Interface edits in a nanobody designed against ribosomal protein eL22

The starting design was a 113-residue nanobody that sat with all three CDR loops against helix, loop and strand residues of its target, the large ribosomal subunit protein eL22 from Malvoideae. All structures and binding outcomes described here were computed, and none was tested experimentally.

Target sequence: MSRGSMAGSKGKKKGVTFTIDCWKPVEDKIMDISSLEKFLQERIKVGGKAGALGETVMITREKSKFTVTSDGEFSKRYLKCLTKKYLKKHNVRDWLRVIASDKDRTVYELRYFNIAENEGEEED

Starting binder sequence: QVQLQESGGGLVQPGGSLRLSCAASGTSRLSPWMGWYRQAPGKERELVASIRINGVTEYAESVEGRFTISRDNVKNTLYLQMNSLKPEDTAMYYCRDEIRGSWGQGTQVTVSS

Folding the sequences together gives this model.
């Protein structure tokens, strides 16, 4: 809520919130949730500079989910890109996909590859 | 399709050691989560040890300190080093891909004088 200071210009404020649900790989102990949080804090660029989130971008963690809240320019696609880079750095990219949730457009879920499905889908 | 093949079982005296191997065949790689299980006659199959790609391990209480699980991701081979073997370790030992749910065919370990 620290970003709600200037609501009330024309229409609504432009804050956006996106979530990464890491429940399955965290439950399976394949992934450390704190490691991903640190990676995002260090790699998200604000004004072209990484690691300087200030009050423009807030990252919060609840159990195995991350929520990224931004009142500036921040896209769902950018979050997906960073998450994929994290998975590659930790050698699990071949096993985990970052999938948009059917139930909530603001949520990505981490899911294991089906062997038959991953042969042609992985190019972003 | 992943095929898992265990080897290294055999007859050993109490106090002895064995090293089990589990190879993934074909073009398949070991999954990020692999385990060893065992089943003695008349008993349920039980987890002995598991290992994740990041090196995190878990052991059954009955084998902790005596058994060591490891993996070689270049050779796509899972290992179980079994030391200080006891008669109650006698069982068929299976490797398992915990992500895919696939099992090997098993290798017999018999600890007997």
């Amino acid at each position: 809520m620290s970003r709600g200071s200037m609501a009330g210009s024309k229409g609504k404020k432009k804050g956006v919130t996106f979530t990464i649900d890491c429940w399955k790989p965290v439950e399976d102990k394949i992934m450390d949730i704190s490691s991903l949080e640190k990676f995002l804090q260090e790699r998200i660029k604000v004004g072209g500079k990484a690691g300087a989130l200030g009050e423009t971008v807030m990252i919060t963690r609840e159990k195995s989910k991350f929520t990224v809240t931004s009142d500036g320019e921040f896209s769902k696609r950018y979050l997906k890109c960073l998450t994929k880079k994290y998975l590659k750095k930790h050698n699990v990219r071949d096993w985990l996909r970052v999938i948009a949730s059917d139930k909530d457009r603001t949520v990505y879920e981490l899911r294991y590859f089906n062997i038959a499905e991953n042969e042609g889908e992985e190019e972003d | 399709q992943v095929q898992l093949q265990e080897s290294g079982g055999g007859l050993v005296q109490p106090g002895g050691s064995l090293r089990l191997s589990c190879a993934a065949s074909g073009t398949s790689r070991l999954s990020p989560w692999m385990g060893w299980y065992r089943q003695a006659p008349g008993k349920e199959r039980e987890l002995v040890a598991s290992i994740r790609i990041n090196g995190v391990t878990e052991y059954a209480e009955s084998v902790e300190g005596r058994f060591t699980i490891s993996r070689d991701n270049v050779k796509n081979t899972l290992y179980l080093q079994m030391n200080s073997l006891k008669p109650e370790d006698t069982a068929m030992y299976y490797c398992r891909d915990e992500i895919r749910g696939s099992w090997g065919q098993g290798t017999q370990v018999t600890v007997s004088s």

In CDR1, Arg29 formed a salt bridge with target Asp94, Ser31 and Pro32 lay against target Trp95, Pro32 also met target Ile30, and Trp33 rested on target Asp28. In CDR2, Arg52 hydrogen-bonded to the backbone of target Asp28, and Glu58 paired with target Lys29. In CDR3, Ile99 contacted target Tyr112 and Arg100 contacted target Ile115.

With leucine 30 to isoleucine and proline 32 to phenylalanine introduced, the binder's predicted affinity fell sharply. No reliable pose emerged. Leu30 had only grazed the target, so disturbing the fit of Pro32 against target Ile30 and Trp95 seemed the likelier cause, although neither edit was isolated.

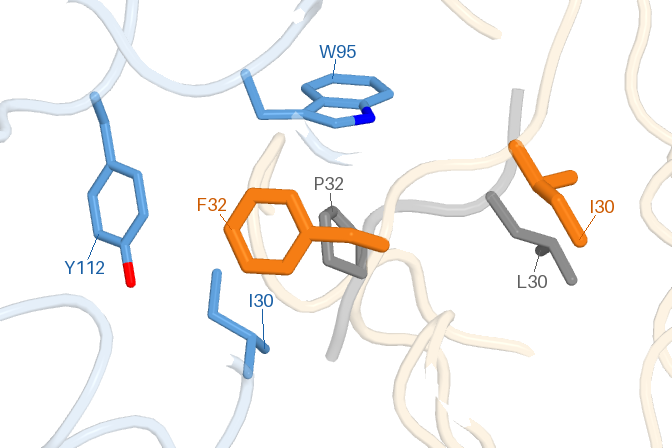
Proline 32 to phenylalanine and leucine 30 to isoleucine, with old side chains gray, new ones orange, and target Ile30, Trp95 and Tyr112 blue. In every panel, a dashed line is a polar contact in that particular model; the description keeps to bonds found in a majority of the models.

Modeling suggested that, upon editing arginine 29 to glycine, proline 32 to serine and tryptophan 33 to leucine, the binder lost much of its affinity. It could not be placed confidently, perhaps because CDR1 had given up a charge, a rigid residue and an aromatic surface together.

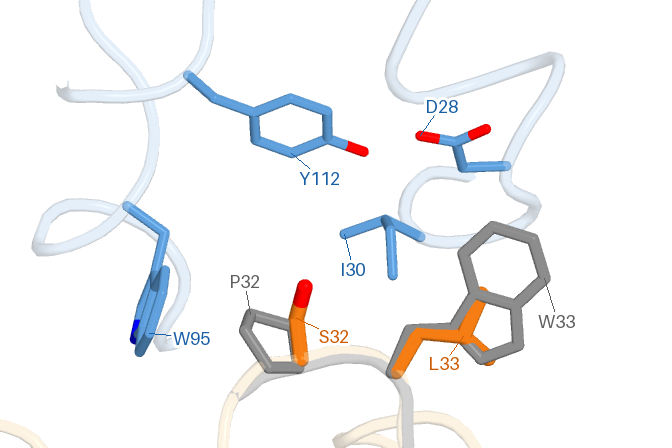
Proline 32 to serine and tryptophan 33 to leucine, overlaid on the earlier pose near target Asp28, Ile30 and Trp95.

Given serine 31 to aspartate, isoleucine 99 to proline and arginine 100 to tyrosine, predicted binding dropped steeply. The replaced residues had touched target Trp95, Tyr112 and Ile115, respectively. The pose became uncertain, and no single edit could be blamed.

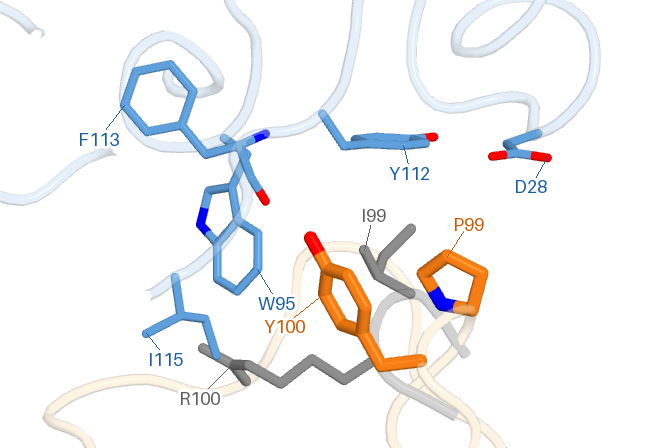
Isoleucine 99 to proline and arginine 100 to tyrosine, overlaid on the earlier pose near target Tyr112 and Ile115.

The design combining serine 28 to arginine, tryptophan 33 to phenylalanine and arginine 100 to phenylalanine was expected to bind more avidly than the start, and became the best design so far. Where Arg100 had met target Ile115, Phe100 lay against target Trp95, Tyr112, Phe113 and Asn114. Phe33 kept the contact with target Asp28, and Arg28 found no stable partner. Binder Ile53 took over from Ser31 against target Trp95, while Arg52 came near the like charge of target Lys29. A phenyl ring plausibly suited the largely aromatic patch around position 100, but the gain belonged to the three edits jointly.

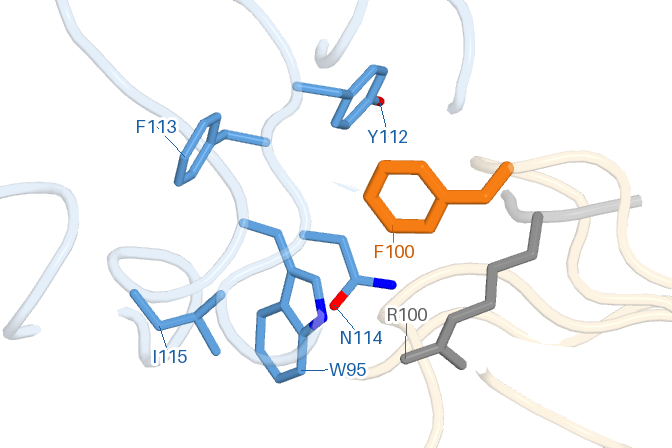
Arginine 100 to phenylalanine among target Trp95, Tyr112, Phe113, Asn114 and Ile115.

In the design with arginine 29 to isoleucine and phenylalanine 100 to threonine, the modeled interaction was greatly weakened. No dependable pose remained, presumably because both the charge facing target Asp94 and the ring on the aromatic patch were gone.

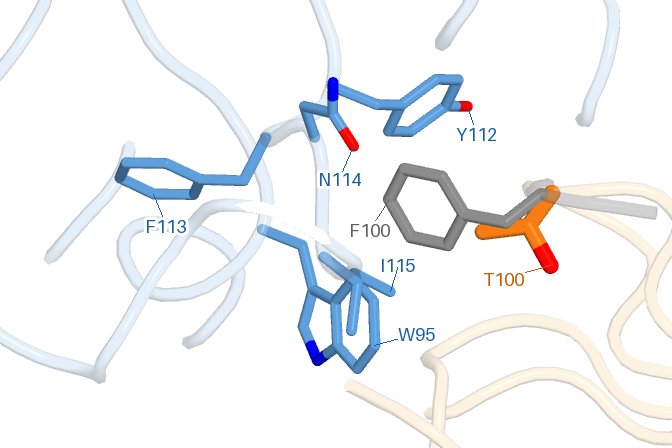
Phenylalanine 100 to threonine beside target Trp95, Tyr112 and Phe113.

With glycine 26 to asparagine and leucine 30 to methionine, the binder's predicted hold tightened, and both edits were carried forward. Asn26 brushed target Ala116, where glycine had made no lasting contact, and Met30 touched target Trp95 as lightly as leucine had. These contacts explained little. Binder Arg28, however, gained a salt bridge with target Asp94, suggesting an indirect effect on the loop.

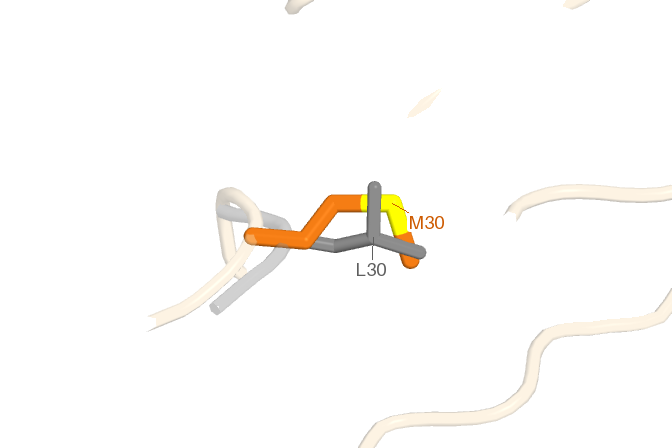
Leucine 30 to methionine, with no target residue near enough to draw.

Once glutamate 58 to asparagine was introduced, computed affinity fell substantially. The salt bridge to target Lys29 disappeared, and the shorter, neutral amide made no consistent contact. Binder Arg52 no longer lay close to that lysine's charge, but any relief of repulsion apparently failed to compensate.

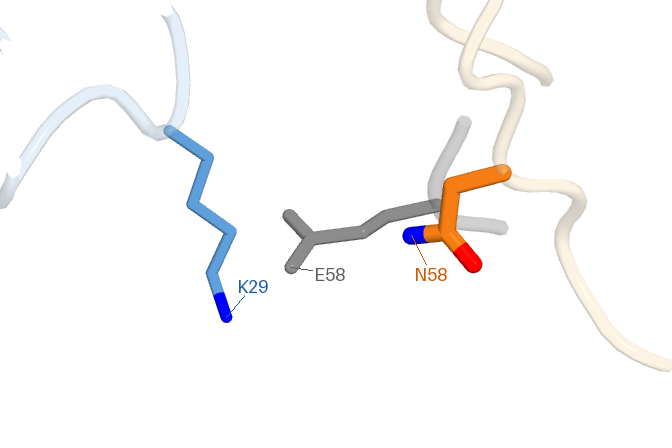
Glutamate 58 to asparagine opposite target Lys29.

Modeling indicated that, upon editing arginine 52 to leucine, the binder lost considerable affinity. Arginine had bonded to the backbone of target Asp28 and lain along target Lys29 and Ile30. A leucine side chain cannot donate that hydrogen bond, which may explain why no clear pose was found.

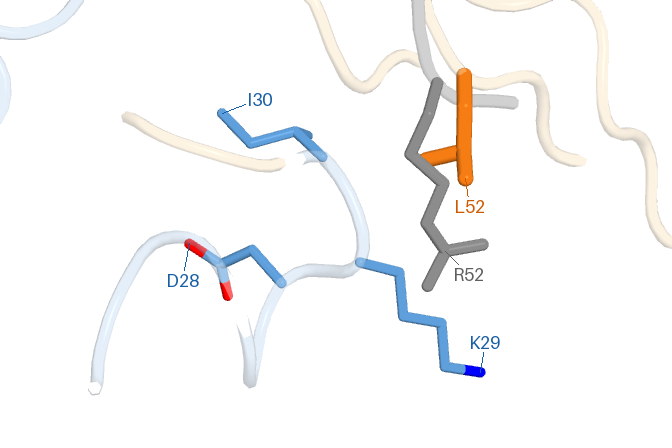
Arginine 52 to leucine beside target Asp28, Lys29 and Ile30.

Given isoleucine 99 to leucine, predicted binding rose, and the edit was kept. Leucine retained the contact with target Tyr112 and added one with target Asp28. Because the two side chains are isomers, shape probably mattered: branching farther from the backbone seemed to let leucine span both partners.

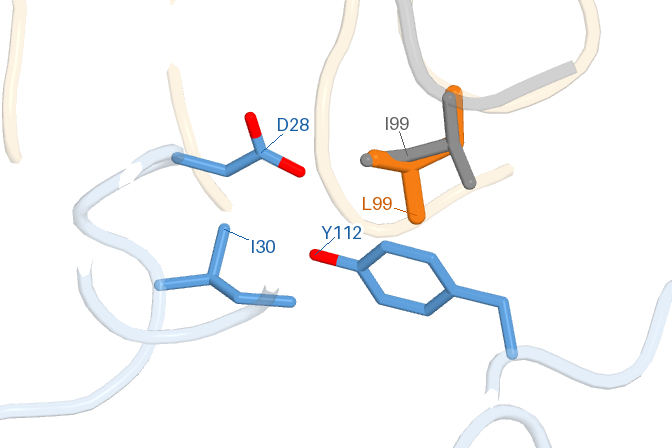
Isoleucine 99 to leucine with target Asp28, Ile30 and Tyr112.

The leucine 99 to tyrosine design was expected to bind far less avidly than the best design so far. Its placement was unresolved, suggesting that the space by target Asp28 and Tyr112 did not accommodate a large, rigid phenol.

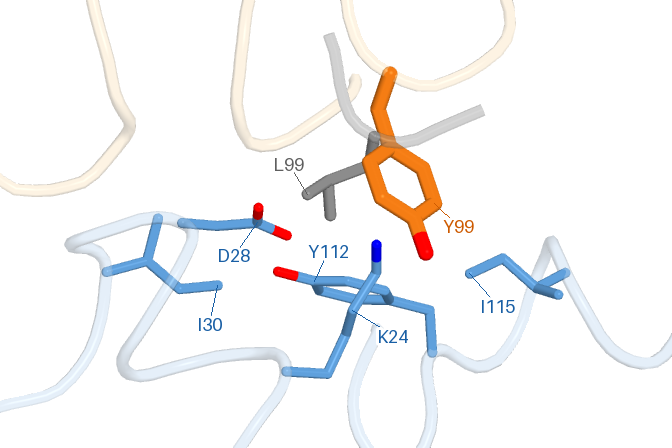
Leucine 99 to tyrosine near target Lys24, Asp28 and Tyr112.

In the isoleucine 53 to serine design, the computed interaction was severely weakened. Isoleucine had offered a hydrophobic surface to target Trp95. Small, polar serine presumably could not replace it, and the model settled on no convincing arrangement.

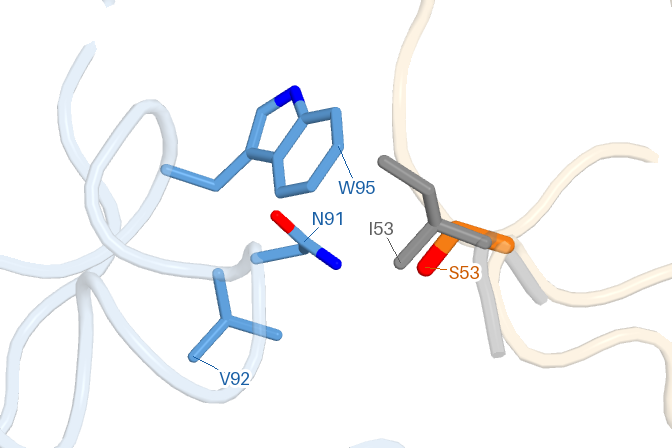
Isoleucine 53 to serine near target Asn91, Val92 and Trp95.

With serine 31 to threonine, proline 32 to threonine and phenylalanine 100 to tyrosine, the modeled hold loosened greatly. All three original residues had bordered target Trp95, Ser31 only marginally. The pose was unreliable, and the effect of losing the proline could not be separated from that of the other edits.

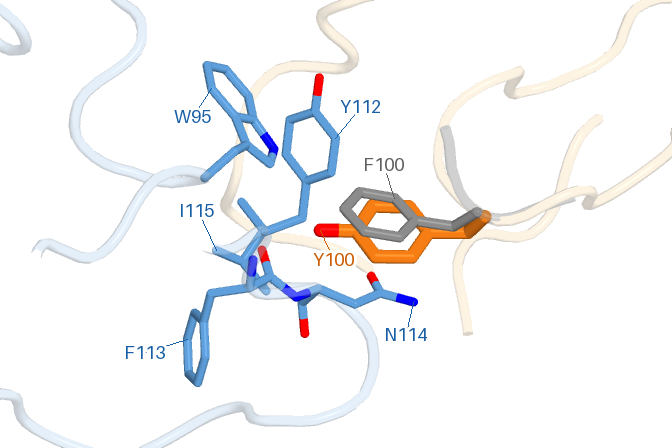
Phenylalanine 100 to tyrosine, overlaid on the earlier pose beside target Trp95, Tyr112 and Phe113.

With arginine 29 to tyrosine, proline 32 to isoleucine and phenylalanine 100 to tyrosine introduced, predicted affinity fell steeply, leaving no trustworthy pose. By this stage Arg29 had been hydrogen-bonding to target Asn91 and contacting target Trp95 and Ile115, besides forming its salt bridge. Its removal alone might have sufficed, so the cost of Tyr100 remained unknown.

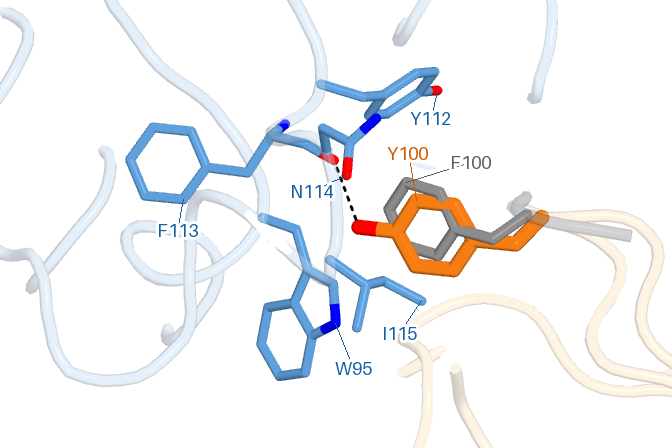
Phenylalanine 100 to tyrosine among target Trp95, Tyr112, Phe113 and Asn114.

Modeling suggested that, upon editing arginine 29 to phenylalanine, the binder lost much of its affinity. The ring lay against target Asp94, Trp95 and Ile115 but formed neither the salt bridge nor the hydrogen bond. Binder Arg28 also lost target Asp94 and Ile115, and binder Thr27 lost target Ala116, as though the ring had displaced its neighbors.

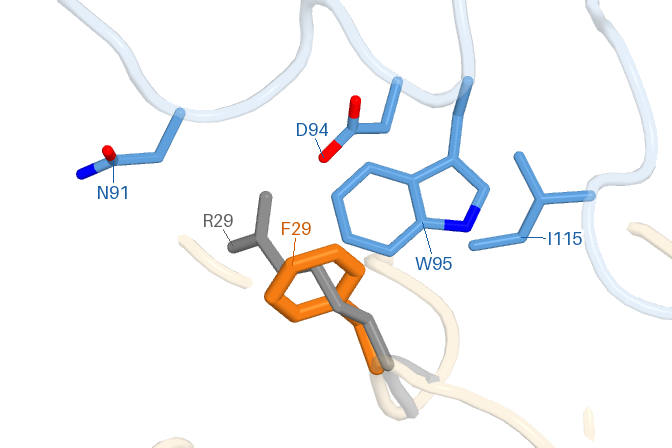
Arginine 29 to phenylalanine with target Asn91, Asp94, Trp95 and Ile115.

Given asparagine 26 to arginine and isoleucine 53 to tyrosine, computed binding dropped sharply. Position 26 still only skimmed target Ala116, while Tyr53 kept target Trp95 and reached target Asn91. Binder Arg29 rested more closely on target Asp94 but lost target Asn91 and Ile115, and Thr27 left target Ala116. Tyrosine may have crowded Arg29, though either edit could have shifted CDR1.

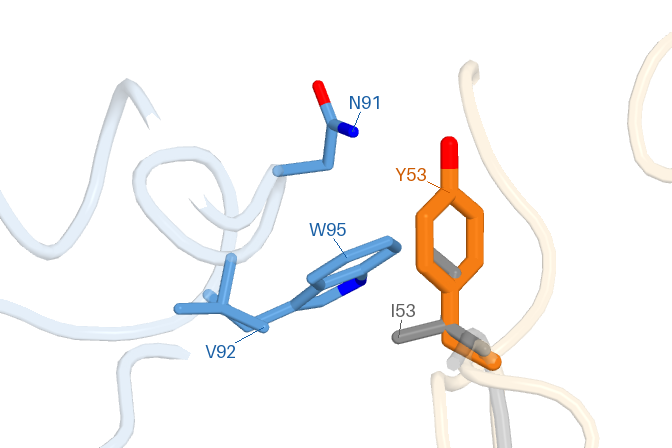
Isoleucine 53 to tyrosine beside target Asn91, Val92 and Trp95.

The leucine 99 to valine design was predicted to bind much less avidly than the best design so far. Valine touched target Tyr112 but not target Asp28, consistent with a need for reach. Binder Thr27 and Arg29 also lost their respective contacts with target Ala116 and Ile115.

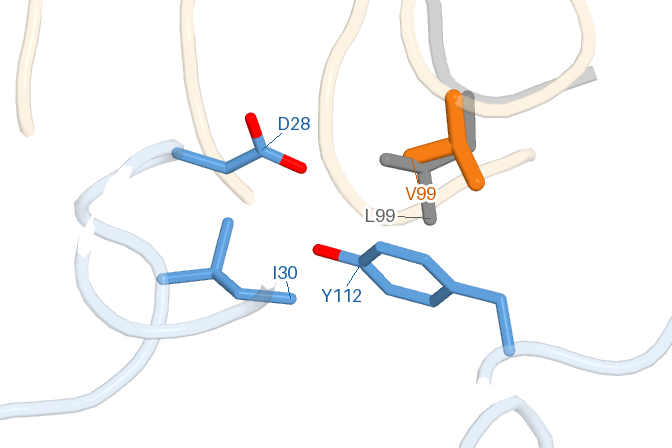
Leucine 99 to valine with target Asp28, Ile30 and Tyr112.

In the design with threonine 27 to leucine, serine 31 to tyrosine and isoleucine 53 to threonine, the modeled interaction was much weakened. Tyr31 pressed on target Trp95 and hydrogen-bonded to target Asn114, but binder Thr53 and Phe100 no longer lay against that tryptophan. Leu27 scarcely reached target Ala116, and both CDR1 arginines lost target Ile115. The new contacts apparently did not repay those surrendered.

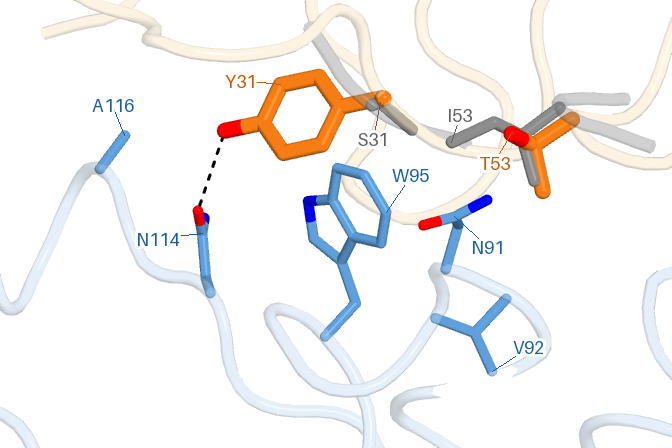
Isoleucine 53 to threonine and serine 31 to tyrosine near target Asn91, Trp95 and Asn114.

With phenylalanine 100 to lysine, the predicted hold loosened drastically, and the binder had no well-defined position. A flexible, charged chain was probably a poor substitute for a flat ring against target Trp95, Tyr112 and Phe113.

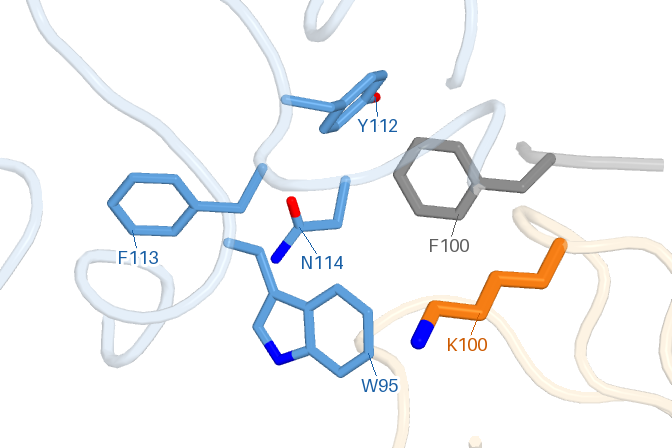
Phenylalanine 100 to lysine facing target Trp95, Tyr112, Phe113 and Asn114.

With arginine 29 to serine introduced, computed affinity fell. Serine kept the contact with target Trp95 but lost target Asn91, Asp94 and Ile115. The decline was milder than with phenylalanine, possibly because the small side chain left neighboring contacts intact.

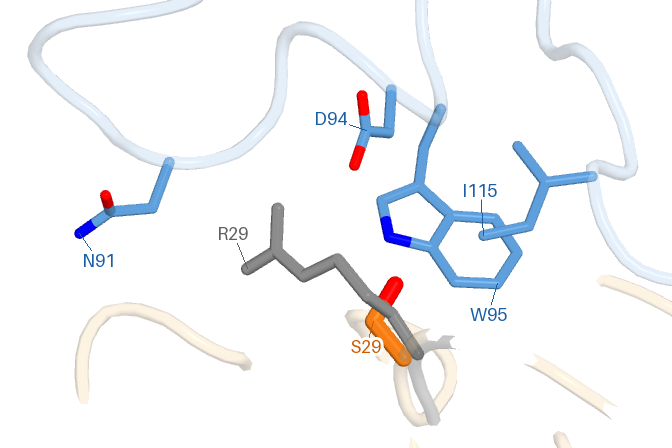
Arginine 29 to serine with target Asn91, Asp94, Trp95 and Ile115.

The best design overall was the one produced by isoleucine 99 to leucine, which also carried Asn26, Arg28, Met30, Phe33 and Phe100. Its interface was modeled with confidence, and its predicted binding far exceeded that of the start.

Final binder sequence: QVQLQESGGGLVQPGGSLRLSCAASNTRRMSPFMGWYRQAPGKERELVASIRINGVTEYAESVEGRFTISRDNVKNTLYLQMNSLKPEDTAMYYCRDELFGSWGQGTQVTVSS

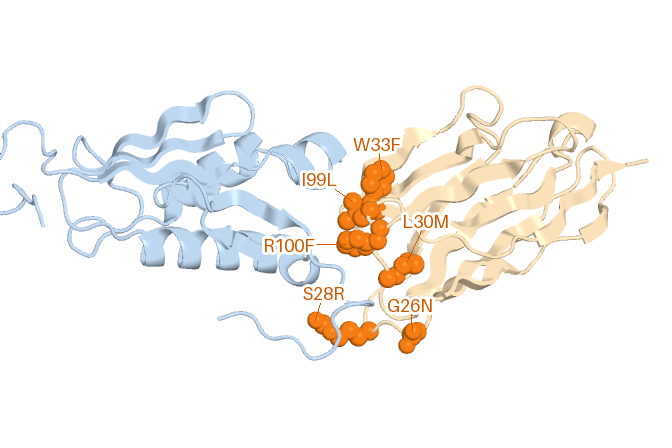
The final complex, with the target pale blue, the binder pale orange and side chains differing from the start as orange spheres.

The predictions favored a binder that surrounded target Trp95 and Tyr112 with well-fitted nonpolar side chains: phenylalanine at 100, isoleucine at 53, leucine at 99 and probably proline at 32, which was never edited alone. Around these, they favored arginine at 29 for target Asp94 and Asn91, arginine at 52 for the backbone of target Asp28, and glutamate at 58 for target Lys29. Binder Arg28 added a salt bridge to target Asp94, and Asn54 a hydrogen bond to the backbone of target Lys29, though neither was examined separately. The predictions disfavored removing the charges at 29, 52 or 58, placing serine at 53 or lysine at 100, and making 99 shorter or bulkier than leucine.